# Shaping a nanobody against streptococcal GbpB/SagA

The target is the Streptococcus secreted antigen GbpB/SagA, also called the peptidoglycan hydrolase PcsB.

Target sequence: MLLNFKLFSQKDTPWAGDWWGDAASWGANAARDGFRTGTTPEVGAIISWNDGALGHVAYVTAVNEEGQIQVLEANYRGQQWVDNFRDWFNPMDTIGEITYIYNN

Starting nanobody, numbered sequentially along its chain: EVQLVESGGGLVQTGDSLRLSCAASGSIVSINSVAWFRQAPGKQRELVARVLSDGTINYADFAKVRFTISRDTAKQTVYLQMSSLRPEDTAVYYCAVSEDYPTYWGQGTQVTVSS

Predicted complex (target, then binder):
């Protein structure tokens, strides 16, 4: 979780600020700071899920027409390094809401 | 590994009540988000009710009056109390839970409401 925040802000999303909270809060915090956000997947965006206590974030690397995405992420099921752990998956298979944060 | 086992489904009559249960086991320490979804034949899976980790509760419009989501933290069990059941409530009902992302899903329990 903590490594995932630092990794995204330093490697894949250097434009993301130090306004980190839990991963679930990234969408609201990015919108408050003037970033474009939405629900449409886009390569190069950060996706945030507000599911569970802390949520999760990932960097989108591919999108297909079936509504699936590929991502680079850390802390997926306890994995403490960044990888494409899930290949194609449906990001909407979640209890909570998703938010994409777009890179300008 | 987290496992979810739904129970309490079955065949009932219009107007009946059912209580669905979903027992979580395995490596989960606490259930922080919970939900019930349903999928009828030929339809997309739809939210019935959820409780988010901040305590926010959402119900689908069809469930708002007739269904109640609840949980027993000590038993790590999630419930859906369904009343005044109608034939259109016929579906496979799935529970979902999260401690921290990702969401874990049950295998589903069939509810069939005859007229």

Every structure and outcome here comes from computation, and none has been measured.

## 1. V97W, T103L and Y104W

What do V97W, T103L and Y104W do to CDR3? The binder's T103 hydrogen-bonds to target D51 and the I95 backbone, while its V97 and Y104 graze target I95 and R77, respectively.

The mutant is far inferior by the score and cannot be placed reliably, so the starting design remains the parent. Losing the threonine hydroxyl or adding bulky rings could be responsible.

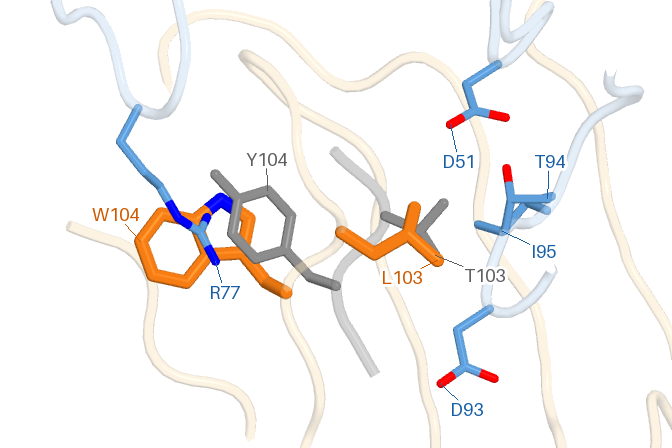
T103L and Y104W near target D51, R77 and I95, with old side chains gray, new ones orange and target residues blue. Throughout, dashed lines are the polar contacts of just the one model drawn; a bond that most other predictions lack is treated as absent in the text.

## 2. R50L

How does R50L fare in CDR2? The arginine forms a salt bridge with target E97, lies against target I95 and hydrogen-bonds to its backbone.

By the score it is far inferior to the parent, and no dependable pose emerges. Leucine can make neither polar interaction, which probably explains the loss.

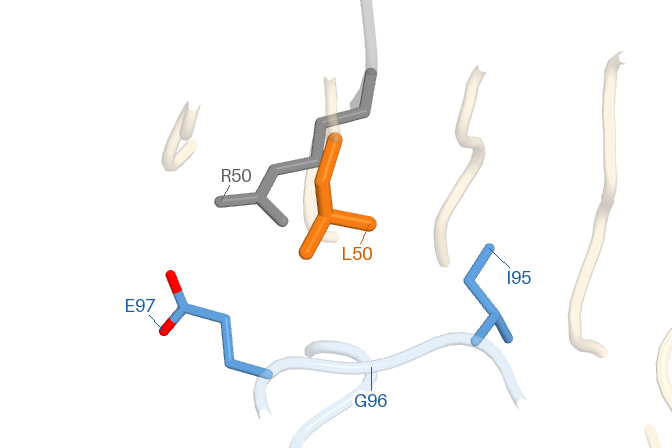
R50L beside target I95, G96 and E97.

## 3. S98F

The binder's S98 hydrogen-bonds to target D51. What happens with S98F?

This mutant is far inferior by the score, with no trustworthy placement. Phenylalanine lacks the hydroxyl and may be too large for the space.

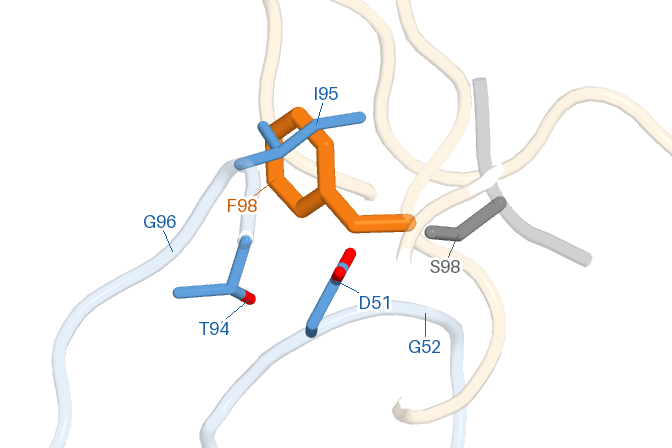
S98F overlaid on the parent's pose, near target D51, G52 and I95.

## 4. Y101G

In CDR3, Y101 rests against target W49, D51, H56, Y76 and R86, and hydrogen-bonds to R86. What follows when Y101G removes the side chain?

The mutant is superior by the score and becomes the parent. Glycine only brushes target H56, Y76 and R86. Elsewhere, binder F37 reaches target I95, binder S33 shifts its packing from target I95 to D51 and G52, and binder N32 leaves target G52 and A53. Perhaps the ring, despite its contacts, keeps the rest of the binder from settling.

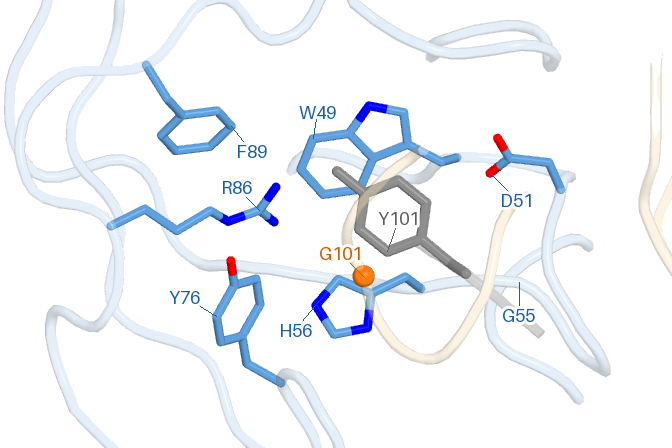
Y101G among target W49, H56, Y76 and R86.

## 5. P102A

Next door, binder P102 leans on target Y76 and R77. What does P102A change?

It proves superior by the score and is carried forward with Y101G. Alanine keeps both contacts, while new hydrogen bonds join binder D100 to the target G78 backbone and the binder G101 backbone to target R86. Releasing proline's constraint plausibly lets the loop fit more closely.

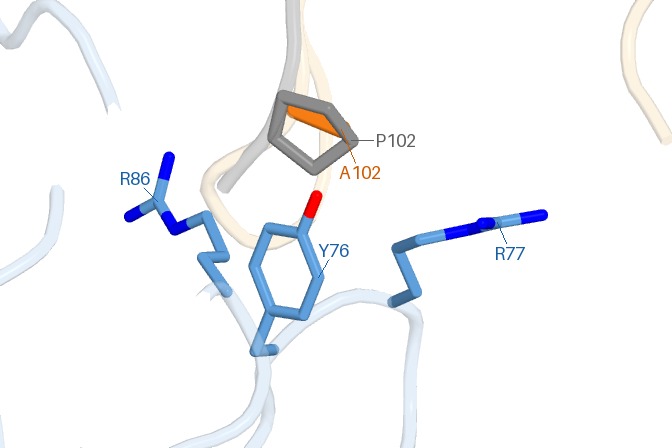
P102A beside target Y76, R77 and R86.

## 6. S33P, V97I and Y104V

How do S33P, V97I and Y104V act together? In CDR1, S33 touches target D51 and G52 and hydrogen-bonds to the G52 backbone. Binder V97 and Y104 skim target I95 and R77.

The combination is far inferior by the score. Proline meets target D51 and I95 without that hydrogen bond, binder I97 remains marginal, and V104 has no lasting contact. In CDR2, L52 and S53 move from target N50 to D51. This mutant alone cannot assign the blame.

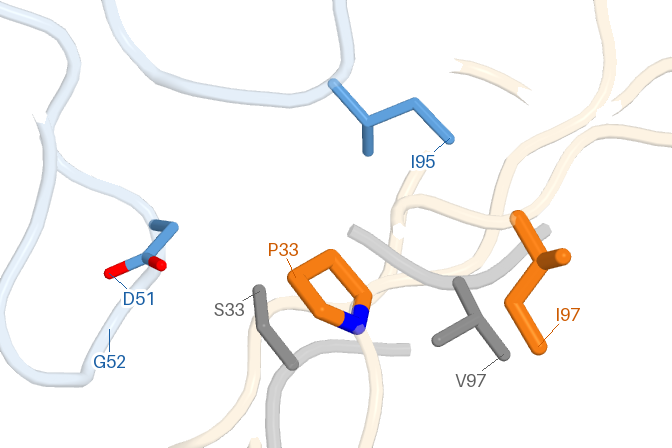
S33P and V97I near target D51, G52 and I95.

## 7. S33P

What does S33P do alone, replacing the serine that bonds to the target G52 backbone?

It too is far inferior by the score. Proline again sits against target D51 and I95, and CDR2 lets go of target N50. This mutation is enough to harm the parent, possibly because proline stiffens the backbone and cannot donate a hydrogen bond.

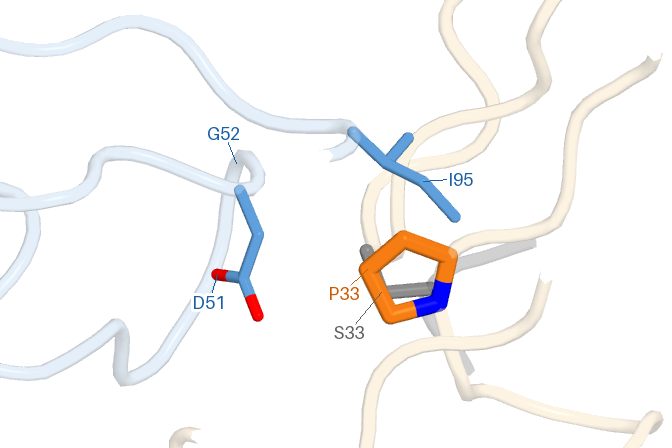
S33P beside target D51, G52 and I95.

## 8. V97F

Binder V97 scarcely reaches target I95. What comes of enlarging it with V97F?

The result is inferior by the score. The ring adds no real contact, and neighboring S98 trades its hydrogen bond to target D51 for new ones to the target backbone. Binder D100 also loses a backbone bond to target R77. The cost seems indirect, arising from a rearranged CDR3.

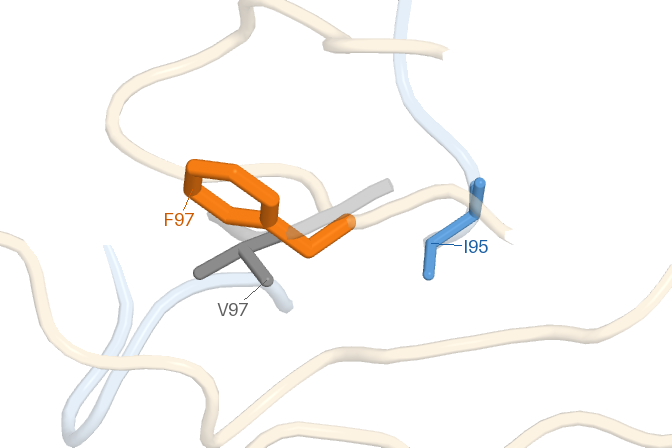
V97F near target I95.

## 9. L52V, S98E and T103E

What about L52V, S98E and T103E? Binder L52 touches target N50, and binder S98 bonds to target D51 and G52 while resting on I95. Binder T103 lightly meets target D51 and D93 through I95.

By the score the mutant is far inferior, and its position on the target is unresolved. The glutamates may be repelled by target D51 and D93, although their bulk or the shorter valine could also matter.

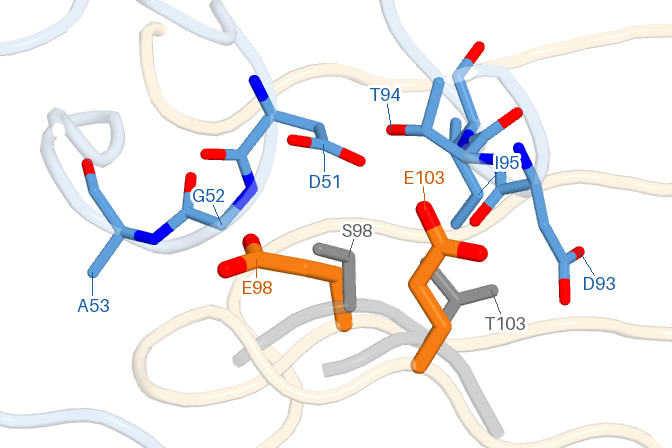
S98E and T103E overlaid on the parent's pose, near target D51, D93 and I95.

## 10. I31N, S33P and E99I

Where do I31N, S33P and E99I lead? Binder I31 has no stable contact, while its S33 and E99 hydrogen-bond to the target backbone at G52 and A53, respectively.

The mutant is about level by the score, so the parent stays. Neither N31 nor I99 holds the target, and P33 touches target D51 and I95. Binder F37 and R45 now engage target D93, and binder R50 bonds to the target G96 backbone. The accompanying mutations apparently offset the cost of S33P, perhaps by shifting the load toward this patch.

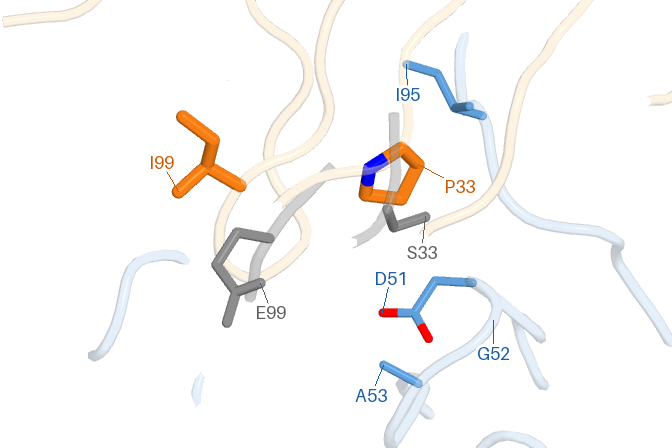
S33P and E99I near target D51, A53 and I95.

## 11. E99I

And E99I by itself, replacing the glutamate that bonds to the target A53 backbone?

Alone it is far inferior by the score and yields no reliable pose. That bond may matter in this parent, though the previous mutant shows that other settings can do without it.

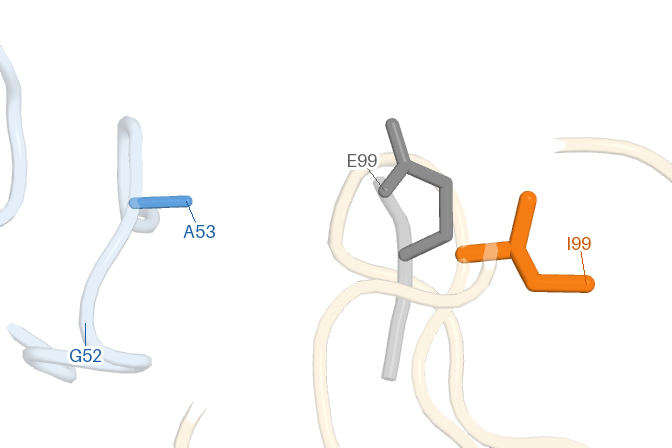
E99I beside target G52 and A53.

## 12. I31N

Binder I31 makes no persistent contact with the target. What is the effect of I31N alone?

The mutant comes out inferior by the score. Asparagine grazes target G52 and A53, binder N32 bonds to the target A53 backbone, and CDR2 loses contacts with target N50. A peripheral residue can seemingly alter how nearby loops sit.

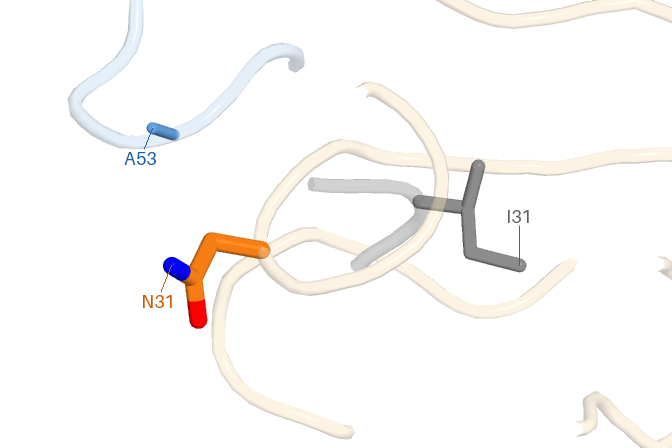
I31N near target A53, with the parent overlaid on the mutant's pose.

## 13. V34N, E99N and Y104V

How do V34N, E99N and Y104V compare with the parent? Binder V34 and Y104 just reach target I95 and R77, and binder E99 bonds to the target A53 backbone.

Together they are far inferior by the score. N34 stays marginal, N99 and V104 find no steady partner, and CDR2 again loses contacts with target N50. The missing bond may contribute, as may a polar residue at position 34, which usually faces the nanobody's core.

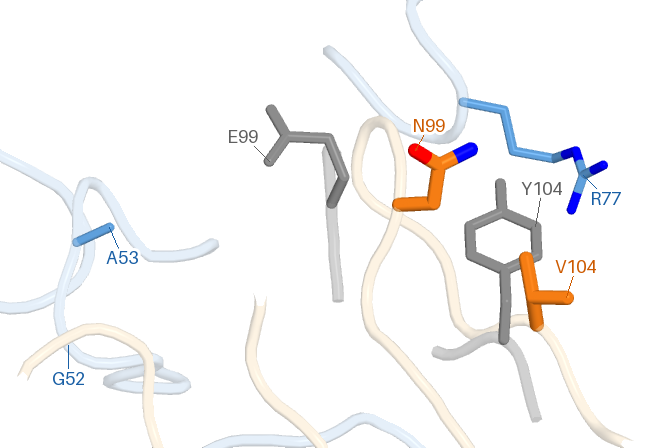
E99N and Y104V near target G52, A53 and R77.

## 14. S33M, R50F and A102S

What results from S33M, R50F and A102S? In the parent, S33 bonds to target G52, R50 holds target I95 and E97, and A102 touches target Y76 and R77.

The mutant is far inferior by the score, and its pose shifts. Methionine lies against target D51 and I95, and serine hydrogen-bonds to target R77. Phenylalanine covers target I95 through E97 without arginine's polar bonds. Given R50L, losing arginine is a reasonable suspect, but it is not isolated here.

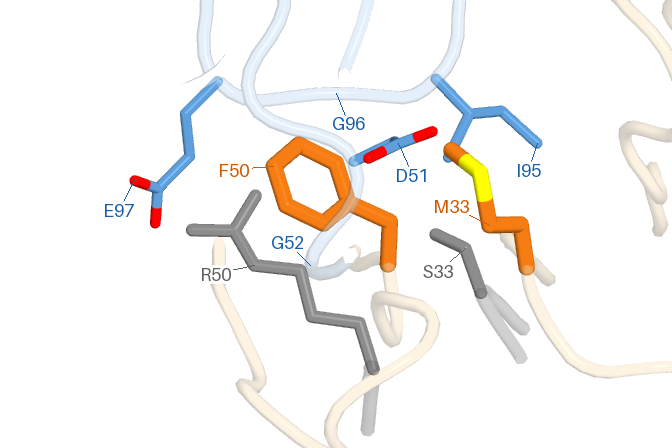
S33M and R50F near target D51, I95 and E97.

## 15. S98M

Binder S98 hydrogen-bonds to target D51 and the G52 backbone. How does the flexible side chain of S98M behave here?

By the score it is far inferior. Methionine contacts target W49, D51 and I95 but makes neither bond, and binder S33 loses its hold on target D51 and G52. With phenylalanine and glutamate also in view, this site appears to suit a small polar residue.

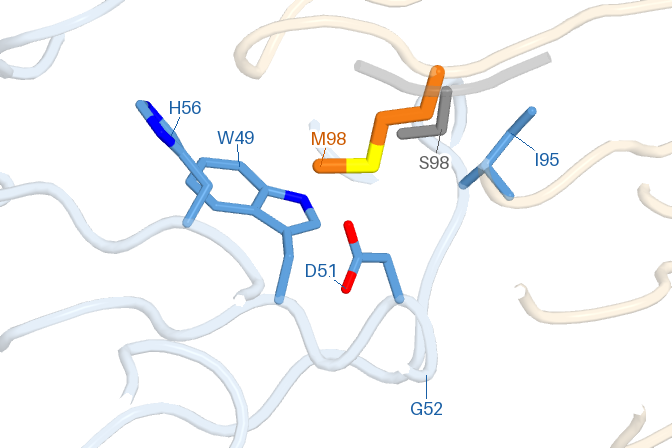
S98M among target W49, D51 and I95.

## 16. A35F, S53T and G101Y

What do A35F, S53T and G101Y bring? Binder A35 sits against target I95, binder S53 bonds to the target backbone at N50, D51, G52 and G55, and the binder G101 backbone bonds to target R86.

This mutant is far inferior by the score, with no convincing pose. Crowding of target I95 by phenylalanine is plausible, and the returning tyrosine may add to the cost, but their shares are unknown.

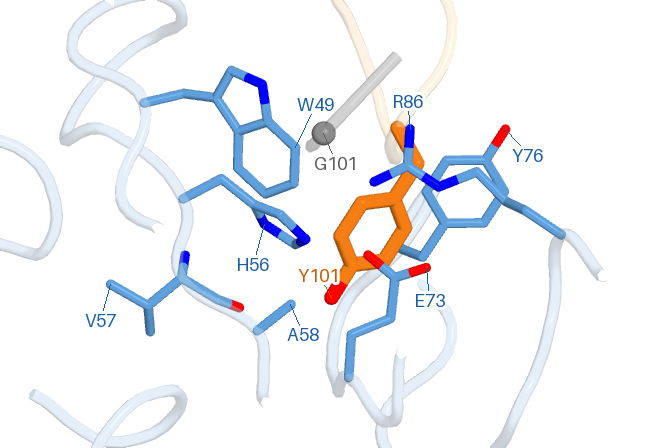
G101Y overlaid on the parent's pose, near target W49, H56, Y76 and R86.

## 17. G101D

What happens when G101D puts a charge on the residue whose backbone bonds to target R86?

The mutant is inferior by the score. Aspartate touches and hydrogen-bonds to target H56, but also lies near the negative target D51, and binder S33 loses its contacts with target D51 and G52. Repulsion may outweigh the new bond.

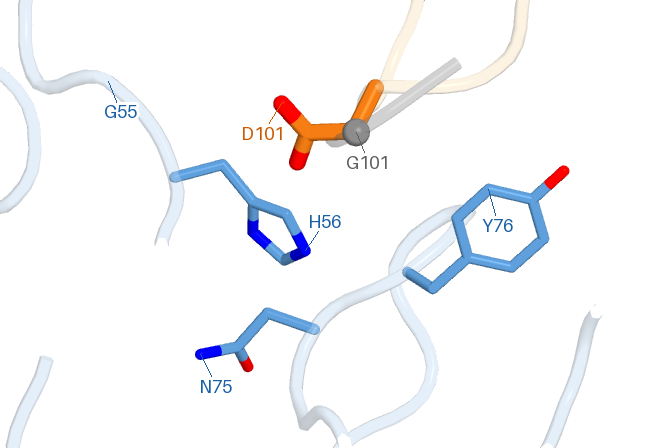
G101D beside target G55, H56 and Y76.

## 18. I31N, E99I and G101H

How do I31N, E99I and G101H combine? Binder I31 has no steady partner, binder E99 bonds to target A53, and the binder G101 backbone bonds to target R86.

The mutant is superior by the score, and all three mutations pass into the new parent. Histidine rests against target H56, while N31 and I99 make no lasting contact. Binder S33 moves its hydrogen bond from the target G52 backbone to that of D51. Target D93 gains packing from binder F37 and a salt bridge from binder R45.

Histidine may fit because it is smaller than tyrosine and lacks aspartate's negative charge, but it is never tested alone. Since I31N and E99I are each inferior separately, the mutations appear to depend on one another in a way the contacts do not explain.

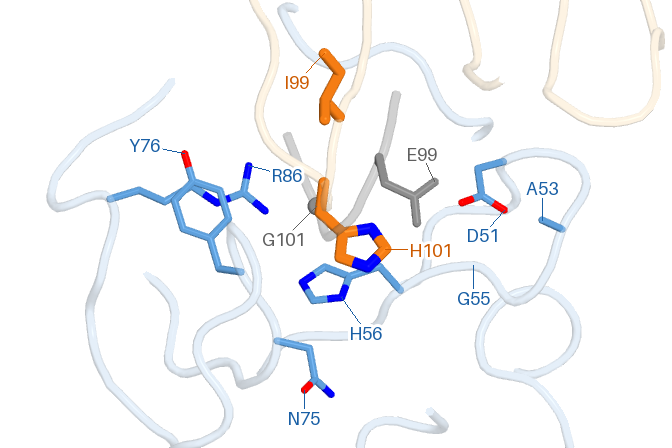
G101H and E99I near target D51, A53, H56 and Y76.

## 19. S53T

In this parent, S53 hydrogen-bonds to the target D51 backbone through both its backbone and its side chain. What does S53T do?

The two designs are about equal by the score, and the parent is retained. Threonine keeps both bonds and adds a contact with target A53, suggesting that the shared hydroxyl matters more than the extra methyl.

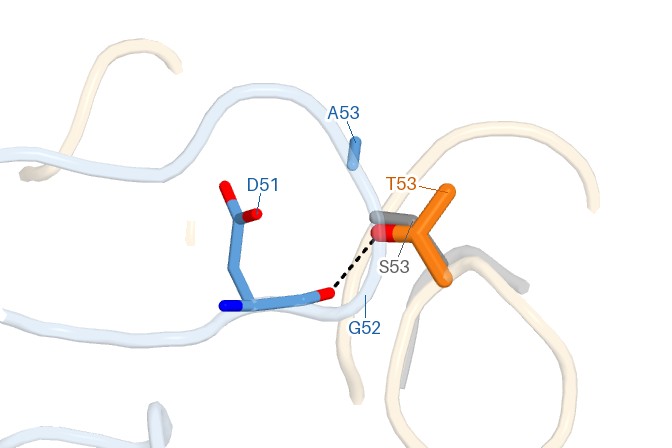
S53T beside target D51, G52 and A53.

## What this target wants from a binder

The best design is mutant 18, far superior to the start by the score and with a confidently predicted interface. Relative to the starting nanobody, it carries I31N, E99I, Y101H and P102A.

Final sequence: EVQLVESGGGLVQTGDSLRLSCAASGSIVSNNSVAWFRQAPGKQRELVARVLSDGTINYADFAKVRFTISRDTAKQTVYLQMSSLRPEDTAVYYCAVSIDHATYWGQGTQVTVSS

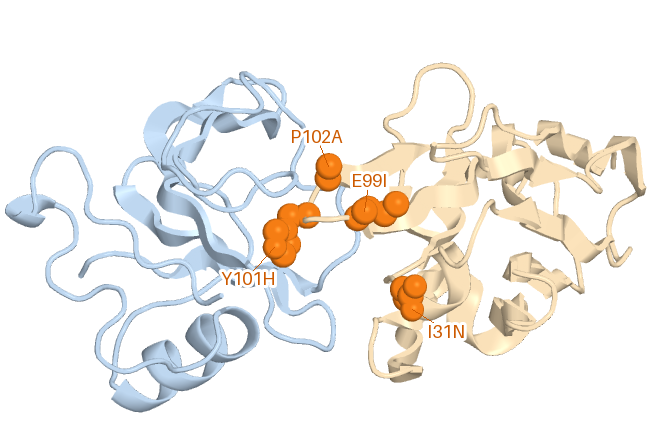
The final complex, with the target pale blue, the binder pale orange and side chains that differ from the start as orange spheres.

The predictions favor a binder that surrounds target I95 with A35, F37, R50 and S98 while satisfying the polar groups nearby. Arginine is preferred at binder position 50, where it bonds to the target I95 and G96 backbone and lies against E97, and a small serine is preferred at binder position 98. Target D93 takes a salt bridge from binder R45, aromatic packing from F37 and W105, and a hydrogen bond to its backbone from T103.

At target D51, the models favor small hydroxyl-bearing binder residues that bond to its backbone: serine at 33, and serine or threonine at 53, with L52 packed alongside. In CDR3 they favor alanine over proline at 102, against target Y76 and R77, with binder D100 and Y104 also bonding to that arginine. Binder position 101 does well as glycine, or as histidine accompanied by N31 and I99.

The predictions disfavor hydrophobic replacements for binder R50, bulk at 97 or 98, and added negative charge near target D51. Bulk at binder position 35 is also suspect, though tested only in combination. Mutations at 31, 33 and 99 are best judged together, because their predicted effects depend strongly on what accompanies them.